# Side-chain changes at the interface of a minibinder and a Streptomyces protein

A methionine lies in a helical stretch of the target site, its flexible, nonpolar side chain in the company of leucines, valines and positively charged arginines. The target is a pyridoxamine 5'-phosphate oxidase N-terminal domain-containing protein from Streptomyces, and its partner is a 64-residue minibinder.

Target sequence: MIPEVVARSPYVSLVTYRGNGTPVATPVWAVAEGAELLVWTRDDSWKVKRLRNDARVTVTPCDVRGRIAEGARTVEGTGRLLEGADGLGRVRKAMARKYGLRFRLMDSVGALVRGGKRPHVGISVTL

Starting binder: SKEEMKRATAAIEILGKIMVKEAVKNGGKDIPFTEESEKAFIDSFITDYYYLLIKEDEDDEEDQ

Predicted complex (target, then binder):
Amino acid sequence: MIPEVVARSPYVSLVTYRGNGTPVATPVWAVAEGAELLVWTRDDSWKVKRLRNDARVTVTPCDVRGRIAEGARTVEGTGRLLEGADGLGRVRKAMARKYGLRFRLMDSVGALVRGGKRPHVGISVTL
Amino acid sequence: SKEEMKRATAAIEILGKIMVKEAVKNGGKDIPFTEESEKAFIDSFITDYYYLLIKEDEDDEEDQ
Repeated sequence: MIPEVVARSPYVSLVTYRGNGTPVATPVWAVAEGAELLVWTRDDSWKVKRLRNDARVTVTPCDVRGRIAEGARTVEGTGRLLEGADGLGRVRKAMARKYGLRFRLMDSVGALVRGGKRPHVGISVTL
Repeated sequence: SKEEMKRATAAIEILGKIMVKEAVKNGGKDIPFTEESEKAFIDSFITDYYYLLIKEDEDDEEDQ
């Protein structure tokens, strides 16, 4: 179950872990879909590489810079990659629903800068 | 990277204007359409792109 304060937040701080256990926090867009929290990010990012080695994550509402307000709710969970046309298609639909024009622009700019390829992957977080 | 961010900024300034125009045409009446609001939208989007997609690369090289 995704807490409402997490589902409503425009940004969440996603913590993934280095091989030595060190937490690394990055701000991401996130969309609740049923019992899953969907994240859309670059397929070549370090958070994706970390997630391939360690599925543990935490999620906390934040601002665009990743700053967390006092008393913000942190939830623990596991993340799995949503790859391929079907997985990414699911995530893109969810992102378009929540973020609208901002998502469409972000997706198009990323593709243009990366030579026309869609260099993104989805992450599904279950708590 | 600085080079990716430069290309992204240029693309955002061009595509952002096009997409704001399309949002207005498609019933985006809740979005104020002024030169100031267009600039604010584009600037906030550049901020989003940097923090969500670029900044991580700069920080993660510290692992080495």

That methionine is the target's M106. The binder's first helix lies along the target's L101, L105, V109 and V113, while its second crosses M106 and extends toward the target's R42, K47 and R50. All structures and binding outcomes described here are computational predictions rather than measurements. Each design is made from the baseline, the best binder so far, and its changes are carried forward only if it improves on that baseline.

## F45M, D48T and D60E

In the prediction, the F45M/D48T/D60E mutant looks like a large improvement, and it becomes the baseline. On the binder's second helix, M45 keeps the phenylalanine's contacts with the target's R102, L105 and M106. T48 gives up a hydrogen bond to the target's Y11 and a salt bridge to R102, settling instead against its nonpolar W29, V64 and M106. The longer acid at position 60 adds a salt bridge to the target's R18. Better nonpolar packing and wider charge pairing may both contribute, but their shares cannot be separated.

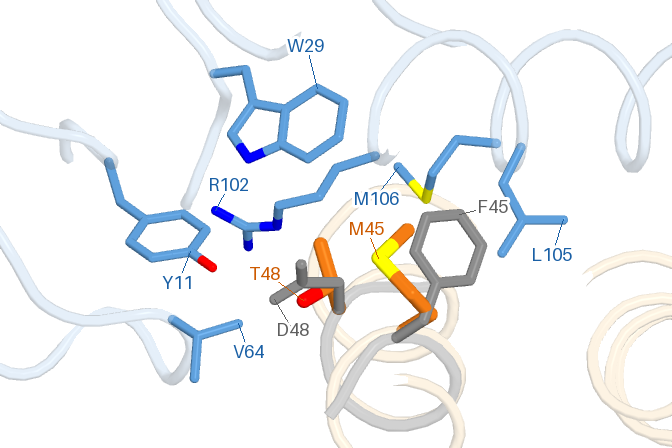
D48T and F45M near the target's Y11, W29, R102 and M106, with old side chains gray, new ones orange and target residues blue. Each close-up shows one of several predicted models, with close polar atoms joined by dashes; the discussion ignores those that don't recur across predictions.

## A11L and F33L

The binder carrying A11L and F33L is predicted to match the baseline in binding the target. On the first helix, L11 extends beyond the target's V109 to L112 and V113, while loop position 33 loses its contact with the target's L101. Gain and loss may cancel, or both may matter little. Neither change is kept.

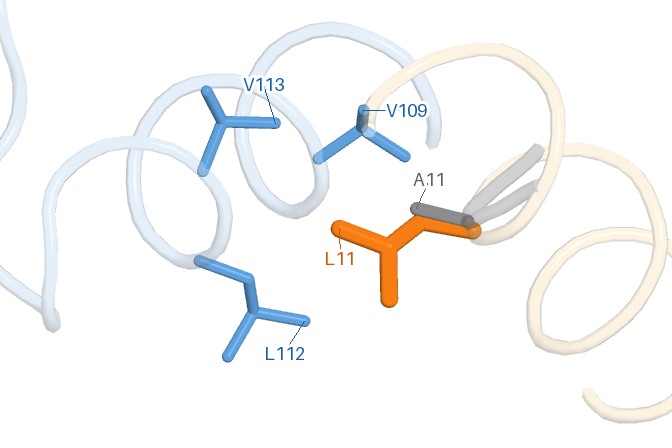
A11L beside the target's V109, L112 and V113.

## M45V and E56G

Predicted binding under M45V and E56G is preserved, and the baseline stands. Valine meets the same target residues as methionine. Glycine forfeits the salt bridges from position 56 to the target's K47 and R50, while the binder's D57 leaves the target's R42 for a hydrogen bond to the W46 backbone. That rearrangement may compensate, or the bridges may be worth little, as is common where water competes for charges.

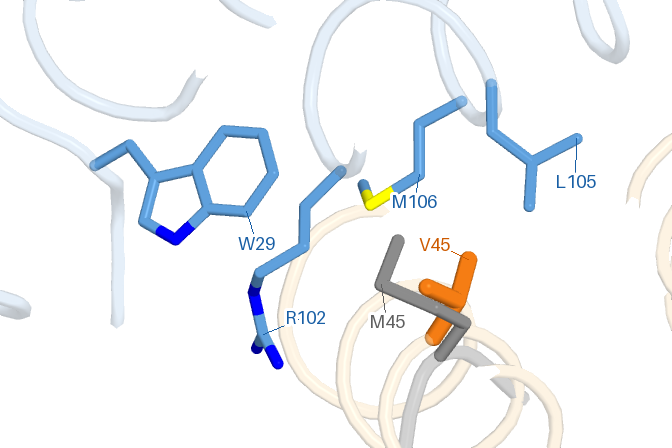
M45V among the target's W29, R102, L105 and M106.

## Y51Q and E60M

As modelled, the Y51Q/E60M mutant looks like a wash and is set aside. On the second helix, glutamine rests against the target's V64 and R65 as tyrosine does. M60 stays beside the target's W46 but cannot pair with R18 or R50, which suggests that those salt bridges are dispensable.

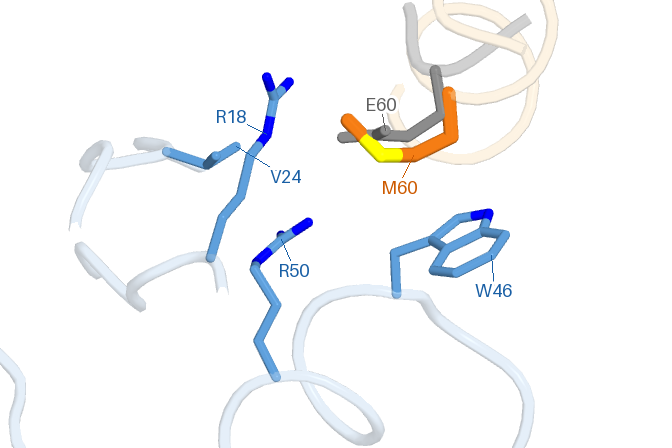
E60M near the target's R18, V24, W46 and R50.

## E4R, R7M and A23L

With E4R, R7M and A23L in its first helix, the binder is expected to bind about as well as the baseline, which remains in place. Reversing the charge at position 4 trades a salt bridge with the target's R114 for one with D44, at the price of approaching its positive R42. M7 retains contact with the target's V113, and position 23 still only grazes the target's L101. Contacts are mostly exchanged or retained, consistent with little net effect.

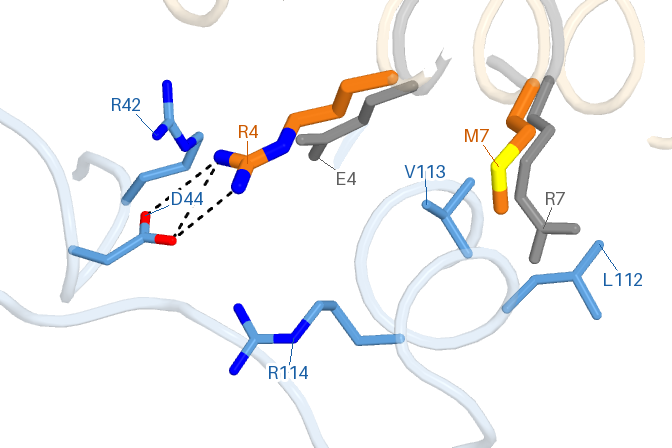
E4R and R7M near the target's R42, D44, V113 and R114.

## I12V, F41I and T47D

Computed binding under I12V, F41I and T47D is severely impaired, and the design is dropped. The ring of F41, on the second helix, lies against the target's L101, R102 and L105, whereas isoleucine finds no lasting contact. V12 still meets the target's V109, and position 47 remains marginal. Loss of the ring is the likeliest cause, although it is not tested alone.

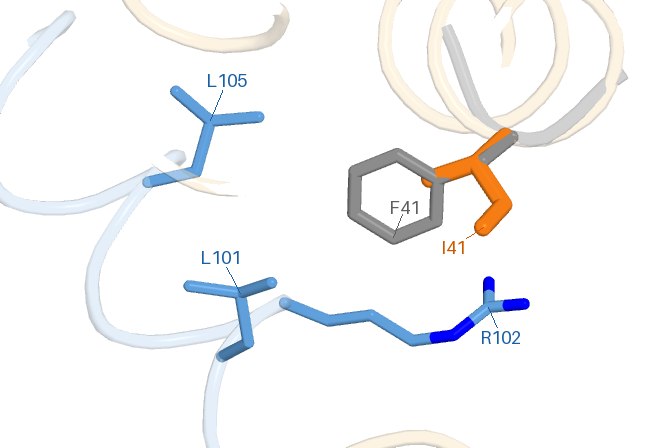
F41I beside the target's L101, R102 and L105.

## M45L and I54Q

The M45L/I54Q mutant looks like a large step backward in predicted binding and is discarded. The binder's L45 keeps the target's R102 and L105 but loses M106, and the binder's F41 parts from the target's L105. Position 54 only brushes the target's R42 before and after. Since valine is tolerated at position 45 and retains the M106 contact, leucine's shape may be the difficulty, though an effect of Q54 cannot be excluded.

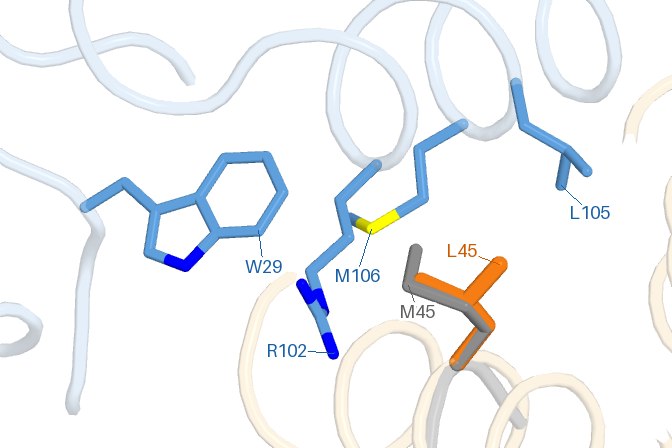
M45L among the target's W29, R102, L105 and M106.

## G28E and F33S

The binder carrying the loop changes G28E and F33S is predicted to outperform the baseline and replaces it. Where glycine has no stable partner, E28 forms a salt bridge with the target's R104. S33 relinquishes the target's L101, but the binder's I31 now lies against it. The loop plausibly benefits from gaining a charge pair while keeping that leucine covered, although neither change is isolated.

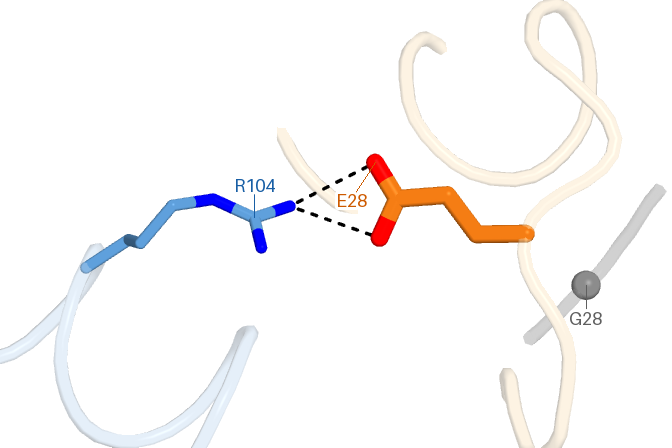
G28E and the target's R104.

## D57I and E60W

Modelled binding under D57I and E60W is preserved, so neither change is adopted. Late in the second helix, I57 replaces a salt bridge to the target's R42 with simple contact against R42 and D44. W60 has no consistent partner, losing the target's R18, W46 and R50. The acids at this end again appear to contribute little.

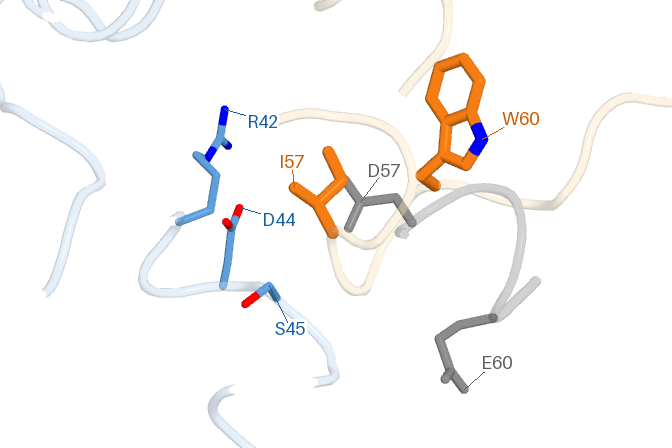
D57I and E60W, with the old binder laid onto the new pose, and the target's R42, D44 and S45.

## I12K and L52S

By computation, the I12K/L52S mutant is a large setback and is not retained. L52, on the second helix, nestles among the target's Y11, P27, V28 and W29. Serine makes hydrogen bonds with the target's P27 and K47 but is too small and polar to replace that packing. K12 meanwhile brings a charge to the target's nonpolar M106 and V109. Either mismatch could account for the decline.

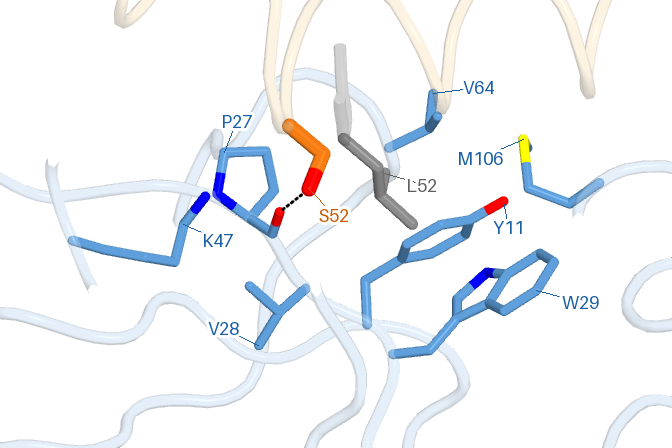
L52S among the target's Y11, P27, V28, W29 and K47.

## G16R, E28Y and Y51D

The binder carrying G16R, E28Y and Y51D is predicted to bind far less well than the baseline, which stays. Y28 loses the salt bridge to the target's R104, and the binder's I31 leaves the target's L101. D51 remains against the target's V64 and R65, exchanging a hydrogen bond to R65 for a salt bridge, while position 16 still scarcely reaches the target's L105. The lost loop contacts and a charge beside a valine may both cost something, but the contacts do not fully explain so large a drop.

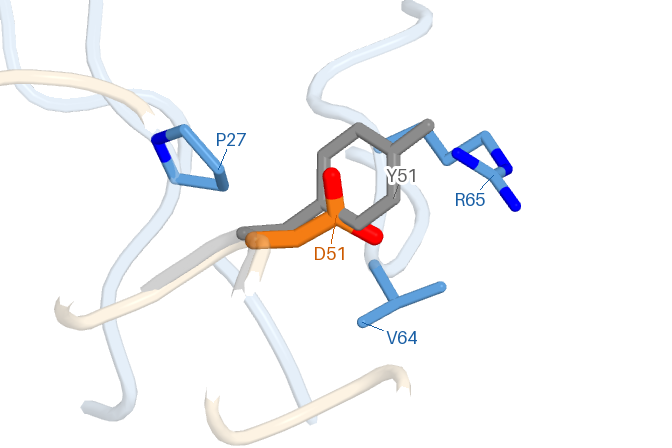
Y51D beside the target's P27, V64 and R65.

## M45V, E56G and E60D

Expected binding under M45V, E56G and E60D is preserved, leaving the baseline unchanged. V45 again keeps the methionine's partners, and G56 again sheds the salt bridges to the target's K47 and R50. The shorter D60 still reaches the target's R18, W46 and R50. The outcome agrees with the earlier M45V/E56G design.

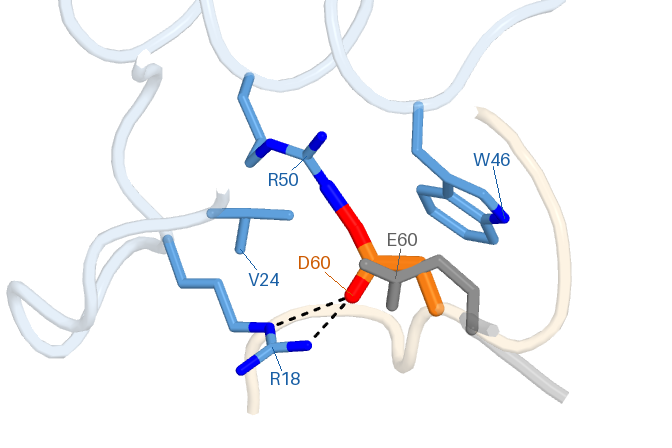
E60D near the target's R18, V24, W46 and R50.

## L15I, M19R and E60D

In the model, the L15I/M19R/E60D mutant looks like a step backward and is rejected. On the first helix, M19 covers the target's L101, R104 and L105, whereas arginine offers only a hydrogen bond to the target's S108. I15 keeps the target's L105 but loses S108. Because D60 preserves its contacts and is tolerated in the preceding design, suspicion falls on the first helix, chiefly M19R.

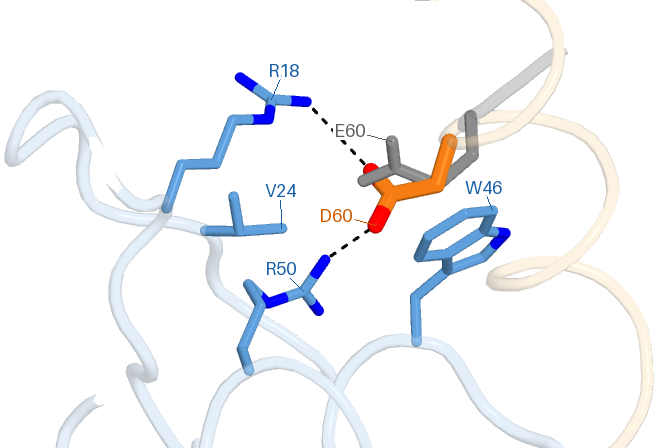
E60D with the target's R18, V24, W46 and R50.

## L53Y and E60M

The binder carrying L53Y and E60M is predicted to underperform the baseline and goes no further. L53, on the second helix, fits against the target's W40, T41, R42 and M106. Tyrosine gains a hydrogen bond to the target's H120 but loses W40, T41 and a backbone hydrogen bond to R42. The binder's neighboring L52 also comes away from the target's P27 and V28. With E60M tolerated earlier, the bulkier ring probably unsettles this packing.

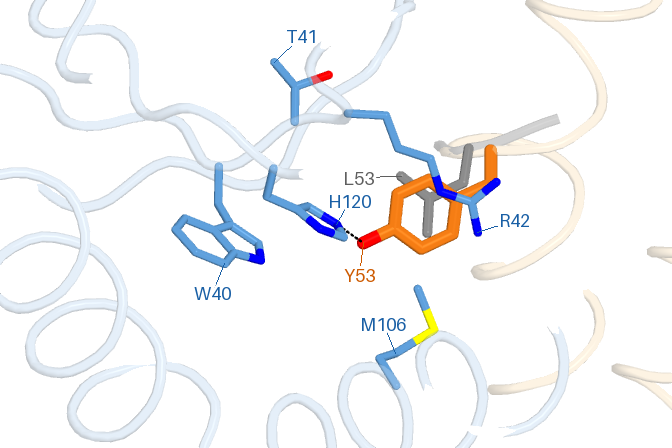
L53Y among the target's W40, T41, R42, M106 and H120.

## A11M and S44Q

Predicted binding under A11M and S44Q is about the same, and the baseline holds. M11 adds the target's L112 to its contact with V109, while Q44, on the second helix, loses serine's hydrogen bond to the target's R102. As with leucine, a larger residue at position 11 brings no evident gain, unless the accompanying loss masks one.

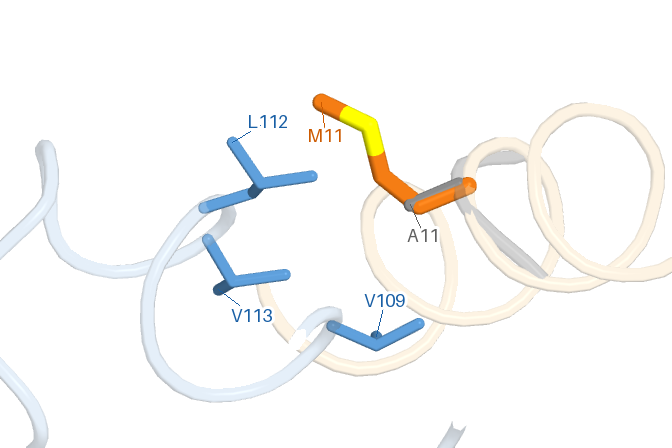
A11M beside the target's V109, L112 and V113.

## M19R and Y49T

The M19R/Y49T mutant looks like a large step backward in computed binding and is abandoned. R19 again trades nonpolar packing for a hydrogen bond to the target's S108. On the second helix, the short T49 hardly reaches the target's M106 and V109, which tyrosine covers, and the binder's L53 loses the target's W40 and T41. The decline exceeds that of the earlier M19R design, suggesting that Y49 matters in its own right.

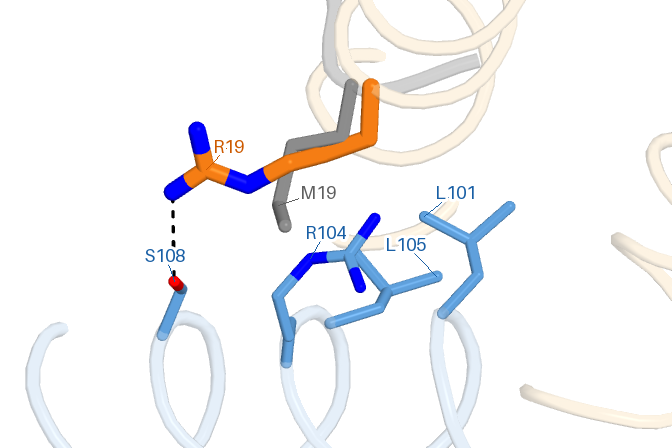
M19R near the target's L101, R104, L105 and S108.

## A11T, V20I and E60D

The binder carrying A11T, V20I and E60D is predicted to match the baseline and does not displace it. T11 adds contact with the target's L112, position 20 stays at the fringe of the target's L101, and D60 keeps its salt bridges while the binder's D63 takes over the target's W46. These shifts appear peripheral.

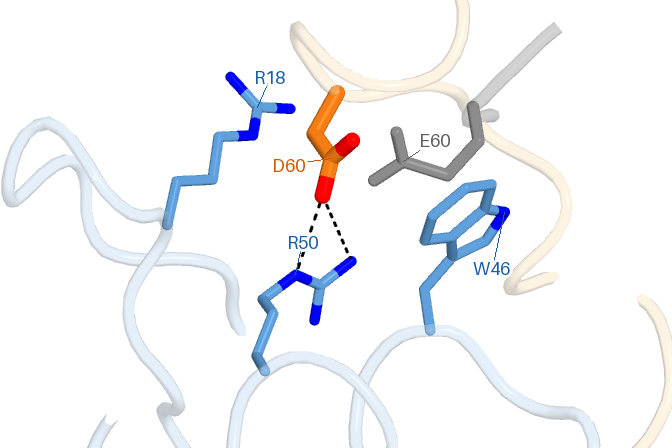
E60D, with the old binder laid onto the new pose, near the target's R18, W46 and R50.

## M45Y and Y49R

Modelled binding under M45Y and Y49R is greatly impaired, and neither change survives. Y45 gains a hydrogen bond to the backbone of the target's M106 but loses R102. R49 leaves the target's V109 and sets a charged side chain against M106. The binder's R7, A11 and F41 lose contacts too, so bulk and charge here may disturb the seating of both helices.

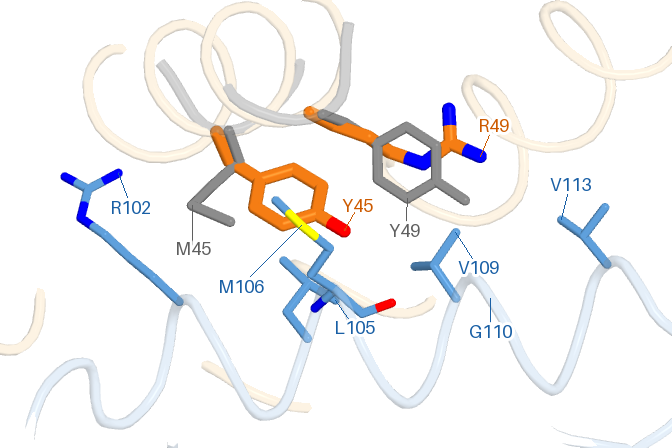
M45Y and Y49R near the target's R102, L105, M106 and V109.

## E28G, T48D and E60D

In the prediction, the E28G/T48D/E60D mutant looks like a step backward, and the baseline is retained. Each change restores a starting residue. G28 loses the salt bridge to the target's R104, D48 exchanges the target's W29 and M106 for Y11 and R102, and D60 merely skims the target's W46. Since E60D is tolerated elsewhere, position 28, position 48 or both probably account for the loss.

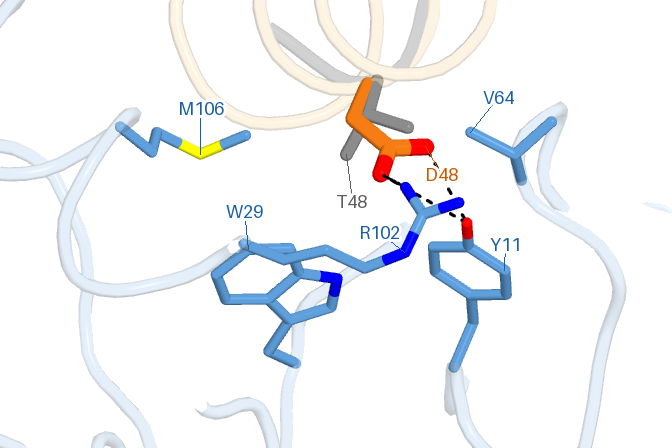
T48D among the target's Y11, W29, V64, R102 and M106.

## The resulting binder and the target's preferences

The best design overall arises from the G28E/F33S step and also carries F45M, D48T and D60E. It is predicted to bind far better than the starting binder, and its interface is modelled with confidence.

Final binder: SKEEMKRATAAIEILGKIMVKEAVKNGEKDIPSTEESEKAFIDSMITTYYYLLIKEDEDEEEDQ

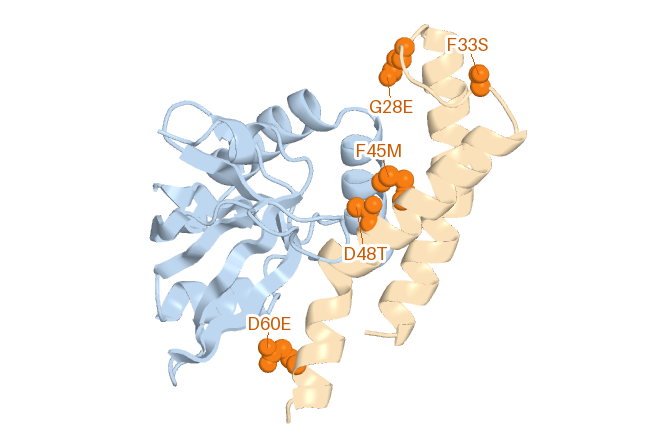
The whole final complex, with the target pale blue, the binder pale orange and side chains that differ from the start as orange spheres.

The predictions favor a closely fitted nonpolar face, although every design combines changes and the roles of single positions remain inferences. The binder's M19, F41, M45 and Y49 cover the target's L101, L105, M106 and V109. Position 19 appears to need a long nonpolar side chain, and positions 41 and 49 an aromatic ring. Position 45 accepts methionine or valine, whereas the designs with leucine or tyrosine there fare much worse. Against the target's strands, leucine is favored at binder positions 52 and 53, with a small, uncharged threonine nearby at 48.

At the margins, the predictions favor a glutamate at binder position 28, opposite the target's R104, and a neutral tyrosine or glutamine at 51. Binder positions 4, 7, 11, 56, 57 and 60 tolerate the replacements tried, even when salt bridges are lost. The changes to avoid are those that shrink the aromatic residues at 41 and 49, enlarge the leucine at 53, or put charged or small polar side chains at 12, 19, 49 or 52. In these models, a new hydrogen bond does not make up for the nonpolar packing lost at such positions.